Substitutions in a minibinder against a DUF2089 domain-containing protein

The surface that the binder covered on its target, a DUF2089 domain-containing protein from a Bacillota bacterium, was mostly helical. It ran from a pair of threonines, across a stretch of charged side chains, to a hydrophobic patch bordered by lysines. All structures and binding changes described here were predicted by computation, and none was confirmed by measurement.

Target sequence: MEQNWIKVLNEDDKELIRRFVLASGSLKDLAVYYNVTYPTIRGRIDRLIEKIKLSESNDDPYVAYIKSMALEGKITVESAKELIDVFRENKEV

Starting minibinder, 85 residues: MSLVEIQEREAEELEKDVDEAVRKRENGEVEDEEKFRELVEYHLVRVRILKYHLLDLDPKYEERIEELERRAGKAERKLKKLLAQ

Structure prediction before any mutation:
């Protein structure tokens, strides 16, 4: 078992997956469980999907970490681009 | 469909949804402020994901990427204005 996409997820992400499965994939039921609107749950699921895809990408782990922060809104996408550019410039040609 | 075309389609759909939200606010059609705020915040998630996907687009699409960045920024400003009200 070499895929560790679960390890890149925070505890809220993991709980969301658990609740999604318990709801049999129903986003409507998931929204009821969390007592939020459907758009709110859709946004959480959309970001979760992108985090999982990122964990399976060919990106350098450091680049993937920067991208995950941008997905979570911890840094802006513009800042993520700058950080990635700096990282790549510091690697040997 | 290419990855840049996928983002252009998302940008178009996002612009439609954002303009509808602005229209509802301007016409006094917002019935539930909390639900409206959650919808606007979801559209901000869509903006973030759109910008995020631009990071990986082939540089040969530079002009289309710049246009997508402009469109995403415009949508973001409209959405932030809605939250400030």

The binder lay against this surface along its second helix. At one end, its Lys35, Glu38 and Leu39 met the region of target Thr37, Pro39 and Thr40. In the middle, its Tyr42, Val45, Ile49 and His53 faced the stretch carrying target Asp46, Arg47 and Glu50. Its Arg48, Lys51, Tyr52, Leu55 and Asp56 covered the patch around target Leu71 and Val77 and its charged rim. Each trial was built on, and compared with, the best design so far, called the baseline.

Trial 1 changed binder His53 to Asn. The short version was that binding was likely much worse. The histidine had made a hydrogen bond to target Glu50, whereas the variant could not be placed on the target with confidence. Asparagine can also donate hydrogen bonds but is shorter, so it may have lacked the reach.

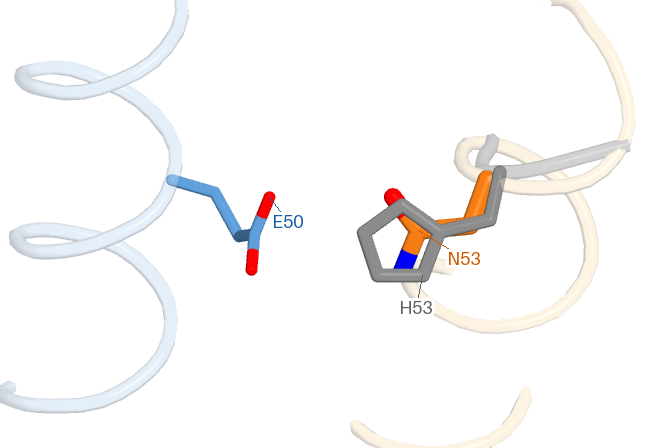
His53 to Asn beside target Glu50, with the old side chain in gray, the new one in orange and the target in blue. These views use one predicted model apiece and draw its polar contacts as dashes; the text follows the consensus of the predictions, so the two can differ.

Trial 2 changed binder Glu38 to Arg and gave a large predicted loss of affinity. The glutamate had rested against target Thr37, hydrogen bonding to its backbone and side chain and to target Thr40. No reliable model of the new complex emerged. Arginine is longer, oppositely charged and unable to replace a hydrogen bond acceptor, any of which could have upset the fit.

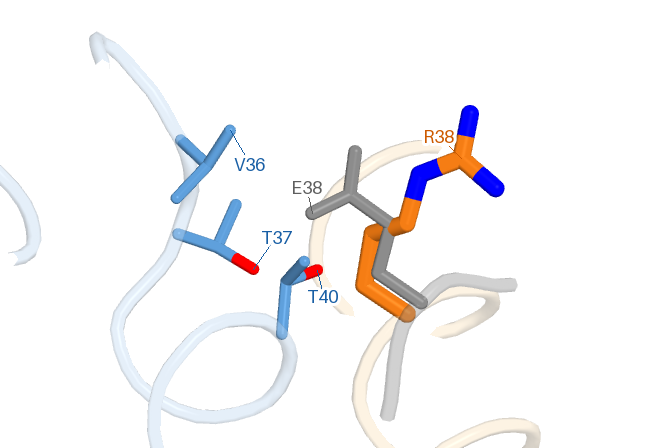
Glu38 to Arg, with target Val36, Thr37 and Thr40.

Trial 3 changed binder Glu38 to Gln. Set against the baseline, this variant was predicted to be a stronger binder. Glutamine kept the same contacts with target Thr37 and Thr40, while binder Tyr42 lost its hydrogen bond to target Asp46, so the contacts did not explain the gain. One possibility is that a neutral amide costs less than a carboxylate to withdraw from water. Gln38 was carried forward.

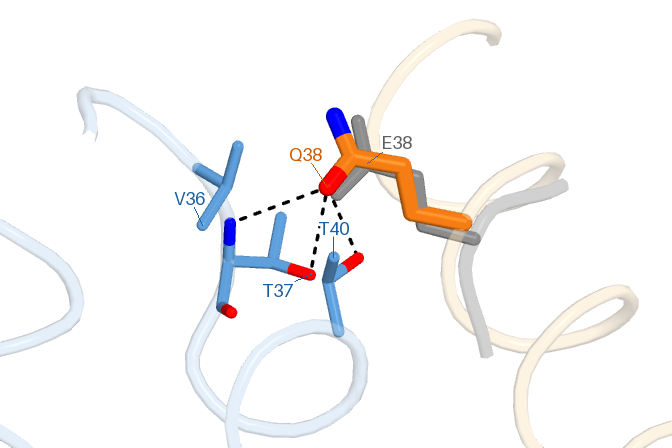
Glu38 to Gln, with target Val36, Thr37 and Thr40.

Trial 4 changed binder Arg48 to Tyr. In short, much worse binding was expected. The arginine had lain against target Leu71 and Gly73, close to the like charge of target Arg47. Tyrosine instead touched target Ala70 and Val77 and hydrogen bonded to the Ala70 backbone. Binder Ile49 lost contact with target Arg47, and binder His53 gained packing against target Glu50. These changes did not readily explain so large a loss, though a rigid ring may have fitted poorly here.

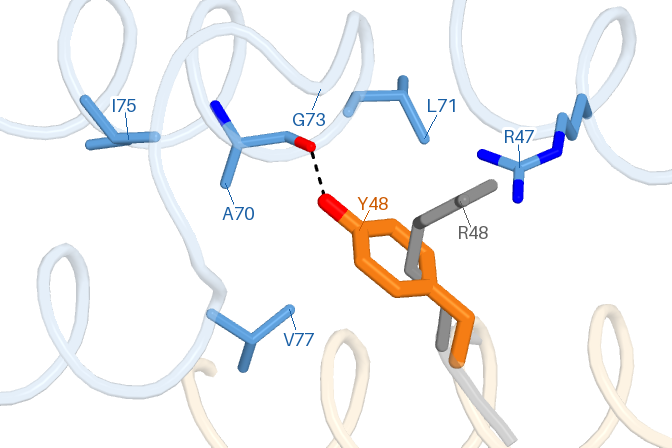
Arg48 to Tyr, with target Arg47, Ala70, Leu71, Gly73 and Val77.

Trial 5 changed binder Tyr42 to Lys, Arg48 to Asn and Tyr52 to Phe. Predicted affinity fell steeply. Tyr42 had covered target Pro39, Arg42 and Gly43, Arg48 had touched target Leu71 and Gly73, and Tyr52 had leaned on target Lys67 and Leu71. The variant's placement was too uncertain to reveal new contacts. Trading a ring for a positive charge near target Arg42 may have hurt, but no single substitution could be blamed.

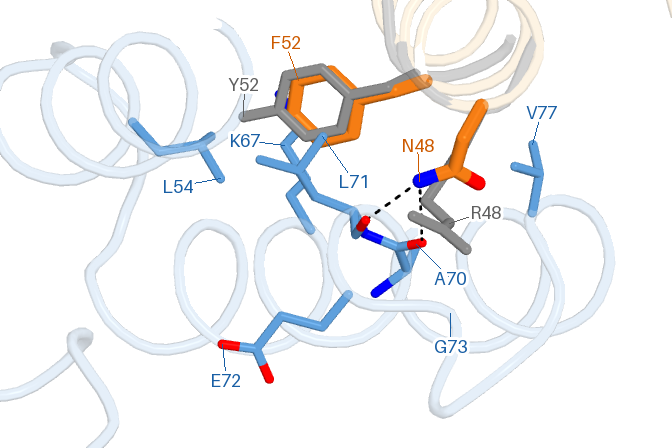
Tyr52 to Phe and Arg48 to Asn, with target Lys67, Ala70, Leu71, Gly73 and Val77.

Trial 6 changed binder Tyr52 to Leu. This variant was modelled as a stronger binder than the baseline. Leucine kept the contacts with target Lys67 and Leu71 and added target Ala70 and Val77, suggesting that it fitted the hydrophobic patch better than the ring had. Its neighbors adjusted too. Binder Tyr42 regained its hydrogen bond to target Asp46, binder Arg48 formed one to the backbone of target Leu71, and binder His53 packed against target Glu50. Binder Val45 and Ile49 lost touch with target Gly43 and Arg47, respectively. Leu52 joined Gln38 in the baseline.

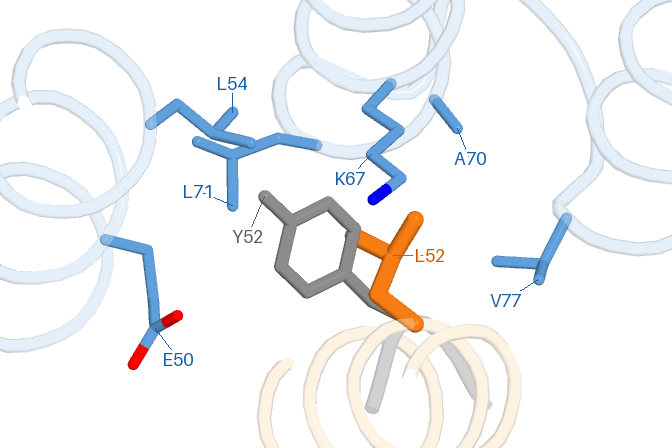
Tyr52 to Leu, with target Lys67, Ala70, Leu71 and Val77.

Trial 7 changed binder Gln38 to Met. Put briefly, binding was likely worse. Glutamine had hydrogen bonded to target Thr37 and Thr40, while methionine only grazed those residues and target Pro39. Since methionine is similarly sized and also neutral, the result suggested that the polar amide mattered.

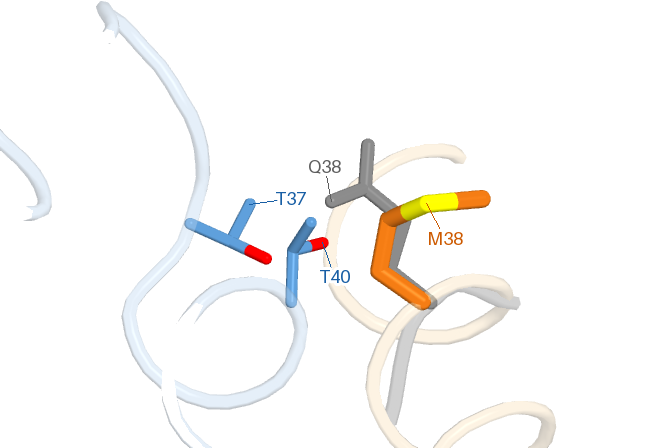
Gln38 to Met, with target Thr37 and Thr40.

Trial 8 changed binder Glu13 to Arg and left predicted affinity about level. Neither side chain at this position in the first helix made lasting contact with the target, which was probably why even a charge reversal had little effect. The baseline kept Glu13.

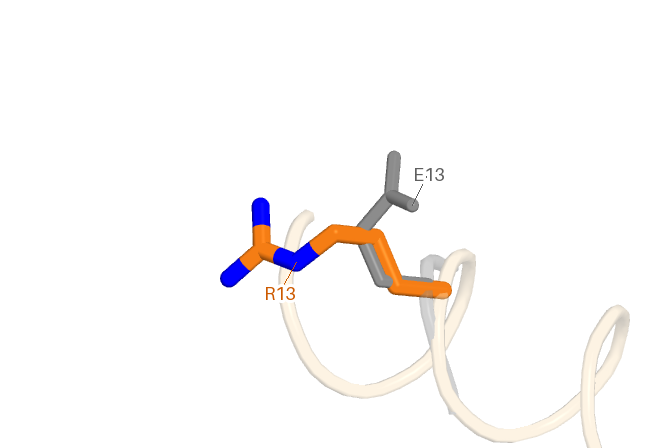
Glu13 to Arg, with no target residue near enough to be drawn.

Trial 9 changed binder Lys35 to Ala. Compared with the baseline, the variant was computed to be a roughly equivalent binder. Lysine had packed against target Thr37, which alanine scarcely reached, and binder Tyr42 lost its hydrogen bond to target Asp46. Neither contact therefore seemed to contribute much. The substitution was not kept.

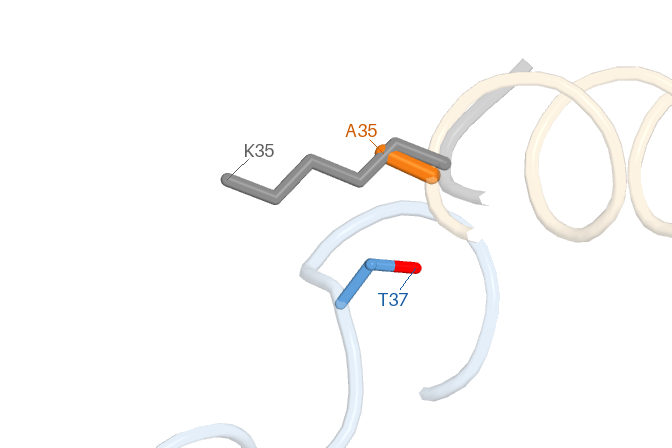
Lys35 to Ala, with target Thr37.

Trial 10 changed binder Leu52 to Val. The prediction, in short, was worse binding. Leucine had touched target Lys67, Ala70, Leu71 and Val77, but valine retained only Leu71. Binder Arg48 also moved its hydrogen bond from the backbone of target Leu71 to that of Ala70. Valine is hydrophobic too, but it was apparently too short to span the patch.

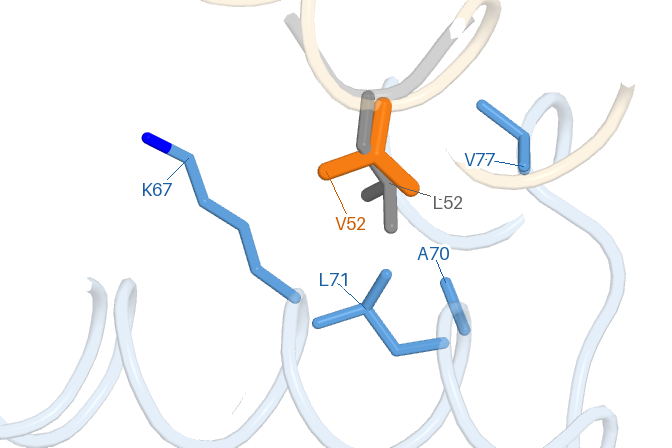
Leu52 to Val, with target Lys67, Ala70, Leu71 and Val77.

Trial 11 changed binder Leu55 to Tyr and brought a predicted loss of affinity. Leucine had sat on target Val77 and Lys81. Tyrosine gave up Val77, lay against target Lys81 and Ile84, and hydrogen bonded to target Asp85 and Arg88. Binder Glu69 gained a salt bridge with target Lys81, binder Ile49 replaced Arg48 in packing against target Leu71, and binder His53 lost its packing against target Glu50. Exposed polar contacts compete with water, so the new ones may not have repaid the packing that was lost.

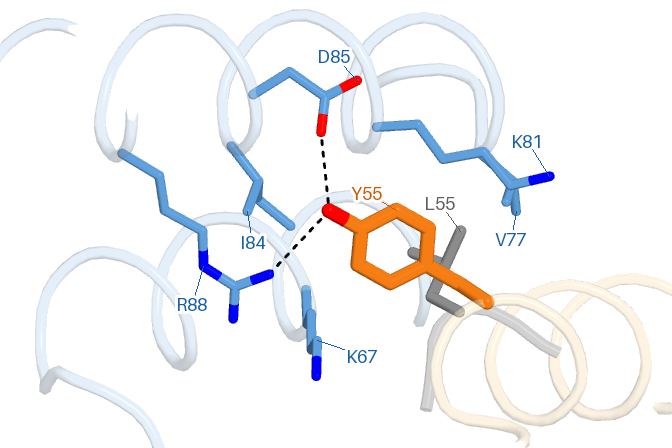
Leu55 to Tyr, with target Val77, Lys81, Ile84, Asp85 and Arg88.

Trial 12 changed binder His53 to Leu. Set against the baseline, the variant was expected to bind more weakly. Histidine had both packed against target Glu50 and hydrogen bonded to it, whereas leucine made only glancing contact. Together with the asparagine trial, this suggested that the position needed both a hydrogen bond donor and enough length to reach the carboxylate.

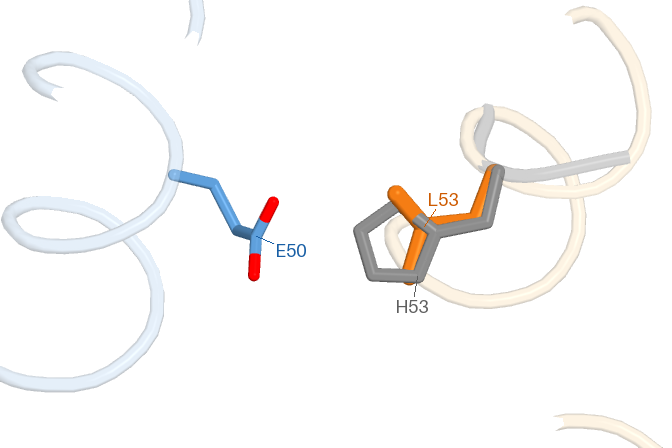
His53 to Leu, with target Glu50.

Trial 13 changed binder Arg48 to Lys, Ile49 to Val and Asp56 to Gln. The upshot was that binding was likely far worse. Arg48 had engaged target Leu71 and Gly73, Ile49 had packed against target Asp46 and Glu50, and Asp56 had formed a salt bridge with target Lys67. No trustworthy bound arrangement was found for the variant. Reduced packing and removal of the salt bridge were plausible causes, but the substitutions could not be separated.

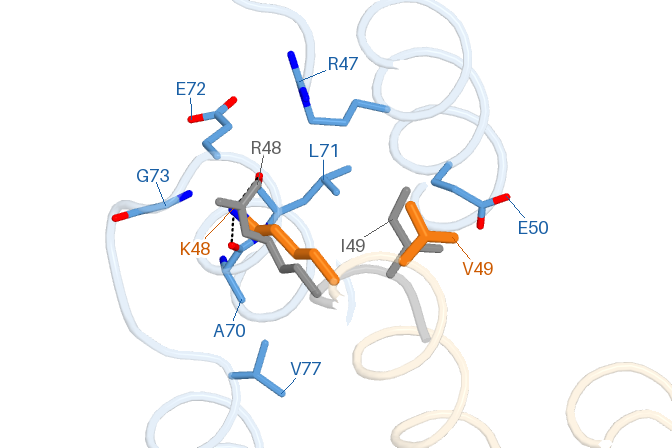
Arg48 to Lys and Ile49 to Val, with target Arg47, Glu50, Leu71 and Gly73.

Trial 14 changed binder Met1 to Pro, and predicted affinity stayed near parity. The residue sat in a loop at the start of the chain, where neither methionine nor proline held a steady contact with the target, so there was presumably little to gain or lose. The baseline kept Met1.

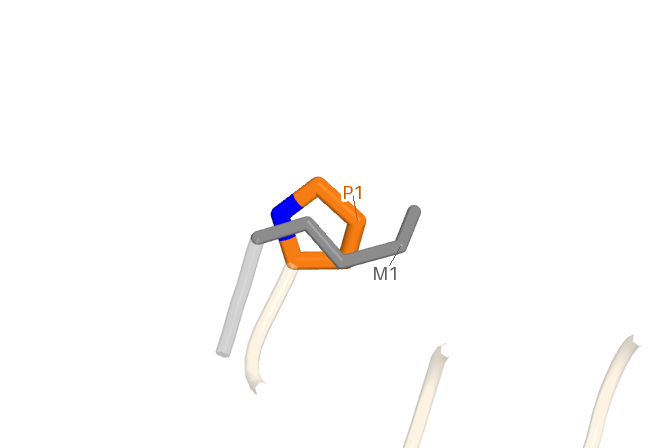
Met1 to Pro, with no target residue near enough to be drawn.

Trial 15 changed binder Lys16 to Ala, Arg48 to Thr and Leu54 to Ile. The variant was predicted to bind more strongly than the baseline. Binder positions 16 and 54 had no stable target contact before or after. Threonine only brushed target Ala70, Leu71 and Val77, giving up arginine's packing and backbone hydrogen bond but also removing a positive charge near target Arg47. Binder Tyr42 lost its hydrogen bond to target Asp46, and binder Leu52 lost contact with target Ala70. Relief of repulsion may have outweighed these losses, though no substitution was tested alone and the other two could have acted through the binder's fold. All three were carried forward.

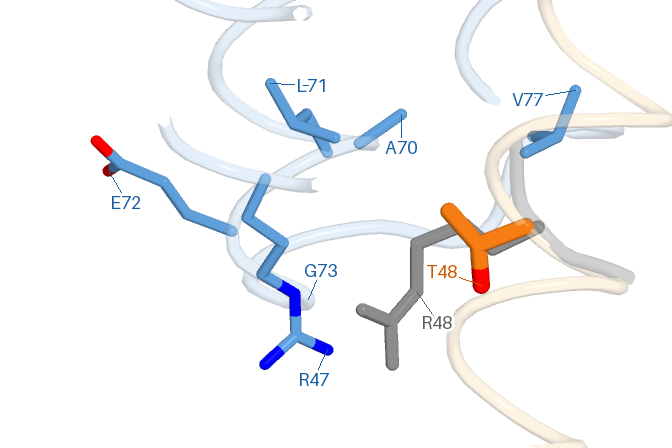
Arg48 to Thr, with target Arg47, Ala70, Leu71, Gly73 and Val77.

Trial 16 changed binder Gln38 to Asn. In brief, binding was likely unchanged. Asparagine still touched target Thr37 and hydrogen bonded to its side chain, but lost the bonds to its backbone and to target Thr40. Binder Tyr42 recovered its bond to target Asp46, while binder Lys51 lost packing against target Glu78. A neutral amide holding target Thr37 appeared to be enough. Gln38 stayed in the baseline.

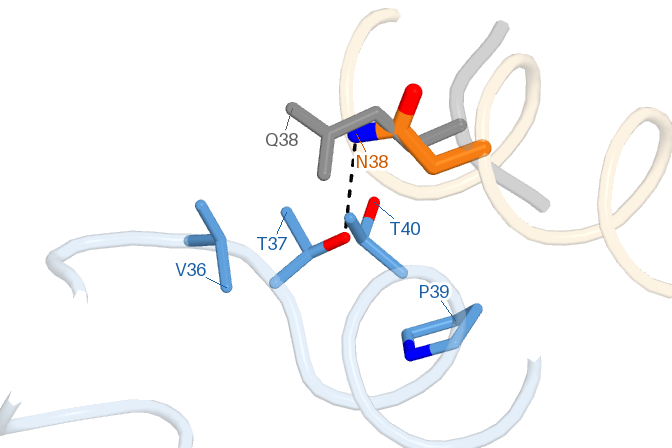
Gln38 to Asn, with target Val36, Thr37, Pro39 and Thr40.

Trial 17 changed binder Leu52 to Trp and produced a large drop in predicted affinity. Tryptophan kept target Lys67 and Val77 and reached target Leu54 and Ala80, but lost target Leu71. Binder Asp56 also no longer lay close to target Asp59. The bulky ring may have forced the helix to sit differently. With tyrosine and valine also ranking below leucine, the site seemed selective for size and shape.

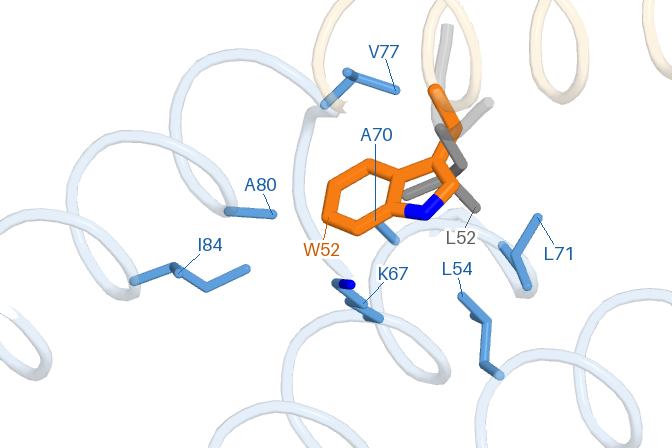
Leu52 to Trp, with target Leu54, Lys67, Leu71, Val77 and Ala80.

Trial 18 changed binder Val45 to Gln, Leu55 to Val and Asp56 to Asn. Relative to the baseline, the variant was modelled as a weaker binder. Position 45 traded contact with target Arg47 for packing and a backbone hydrogen bond at target Gly43. Val55 kept target Lys81 but lost Val77, and Asn56 made a hydrogen bond to target Lys67 in place of the salt bridge. Binder Ile49 lost target Asp46, while binder Leu52 regained target Ala70. The lost packing or salt bridge could have been responsible, but their effects were not isolated.

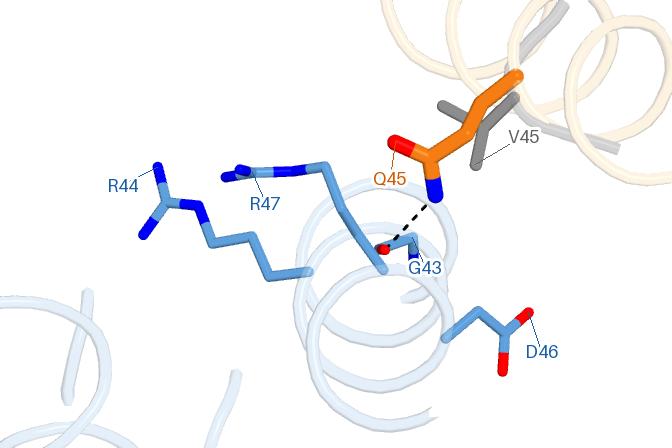
Val45 to Gln, with target Gly43, Arg44, Asp46 and Arg47.

The best design overall came from trial 15 and carried Lys16 to Ala, Glu38 to Gln, Arg48 to Thr, Tyr52 to Leu and Leu54 to Ile. It was predicted to bind far better than the starting design, and its interface was modelled with confidence.

Final sequence: MSLVEIQEREAEELEADVDEAVRKRENGEVEDEEKFRQLVEYHLVRVTILKLHILDLDPKYEERIEELERRAGKAERKLKKLLAQ

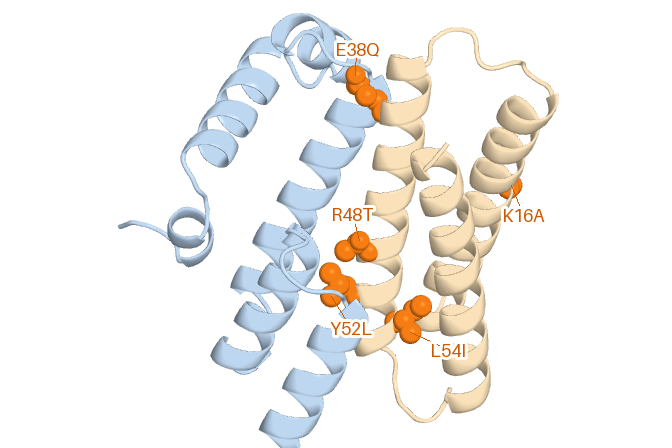
The whole final complex, with the target in pale blue, the binder in pale orange and the side chains that differ from the start as orange spheres.

Against this target, the predictions favored a helix whose interface was carried by binder positions 38, 52, 53 and 55. Position 38 did best with a neutral amide, glutamine or asparagine, hydrogen bonded to target Thr37. Position 52 did best with leucine against target Lys67, Leu71 and Val77. Histidine was preferred at 53, bonded to target Glu50, and leucine at 55, resting on target Val77 and Lys81.

With less certainty, because the evidence came from combined substitutions, the predictions favored a small, neutral threonine at binder position 48, packing from Tyr42, Val45 and Ile49, and a salt bridge from Asp56 to target Lys67. Binder Leu39 and Lys51 touched the target but were never varied, and the changes at 1, 13 and 35 mattered little. The choices to avoid were a charged side chain or methionine at 38, tyrosine at 48 or 55, tyrosine, tryptophan or valine at 52, and asparagine or leucine at 53. Matching size and polarity to each site did more for predicted binding than reaching for extra contacts with a large ring.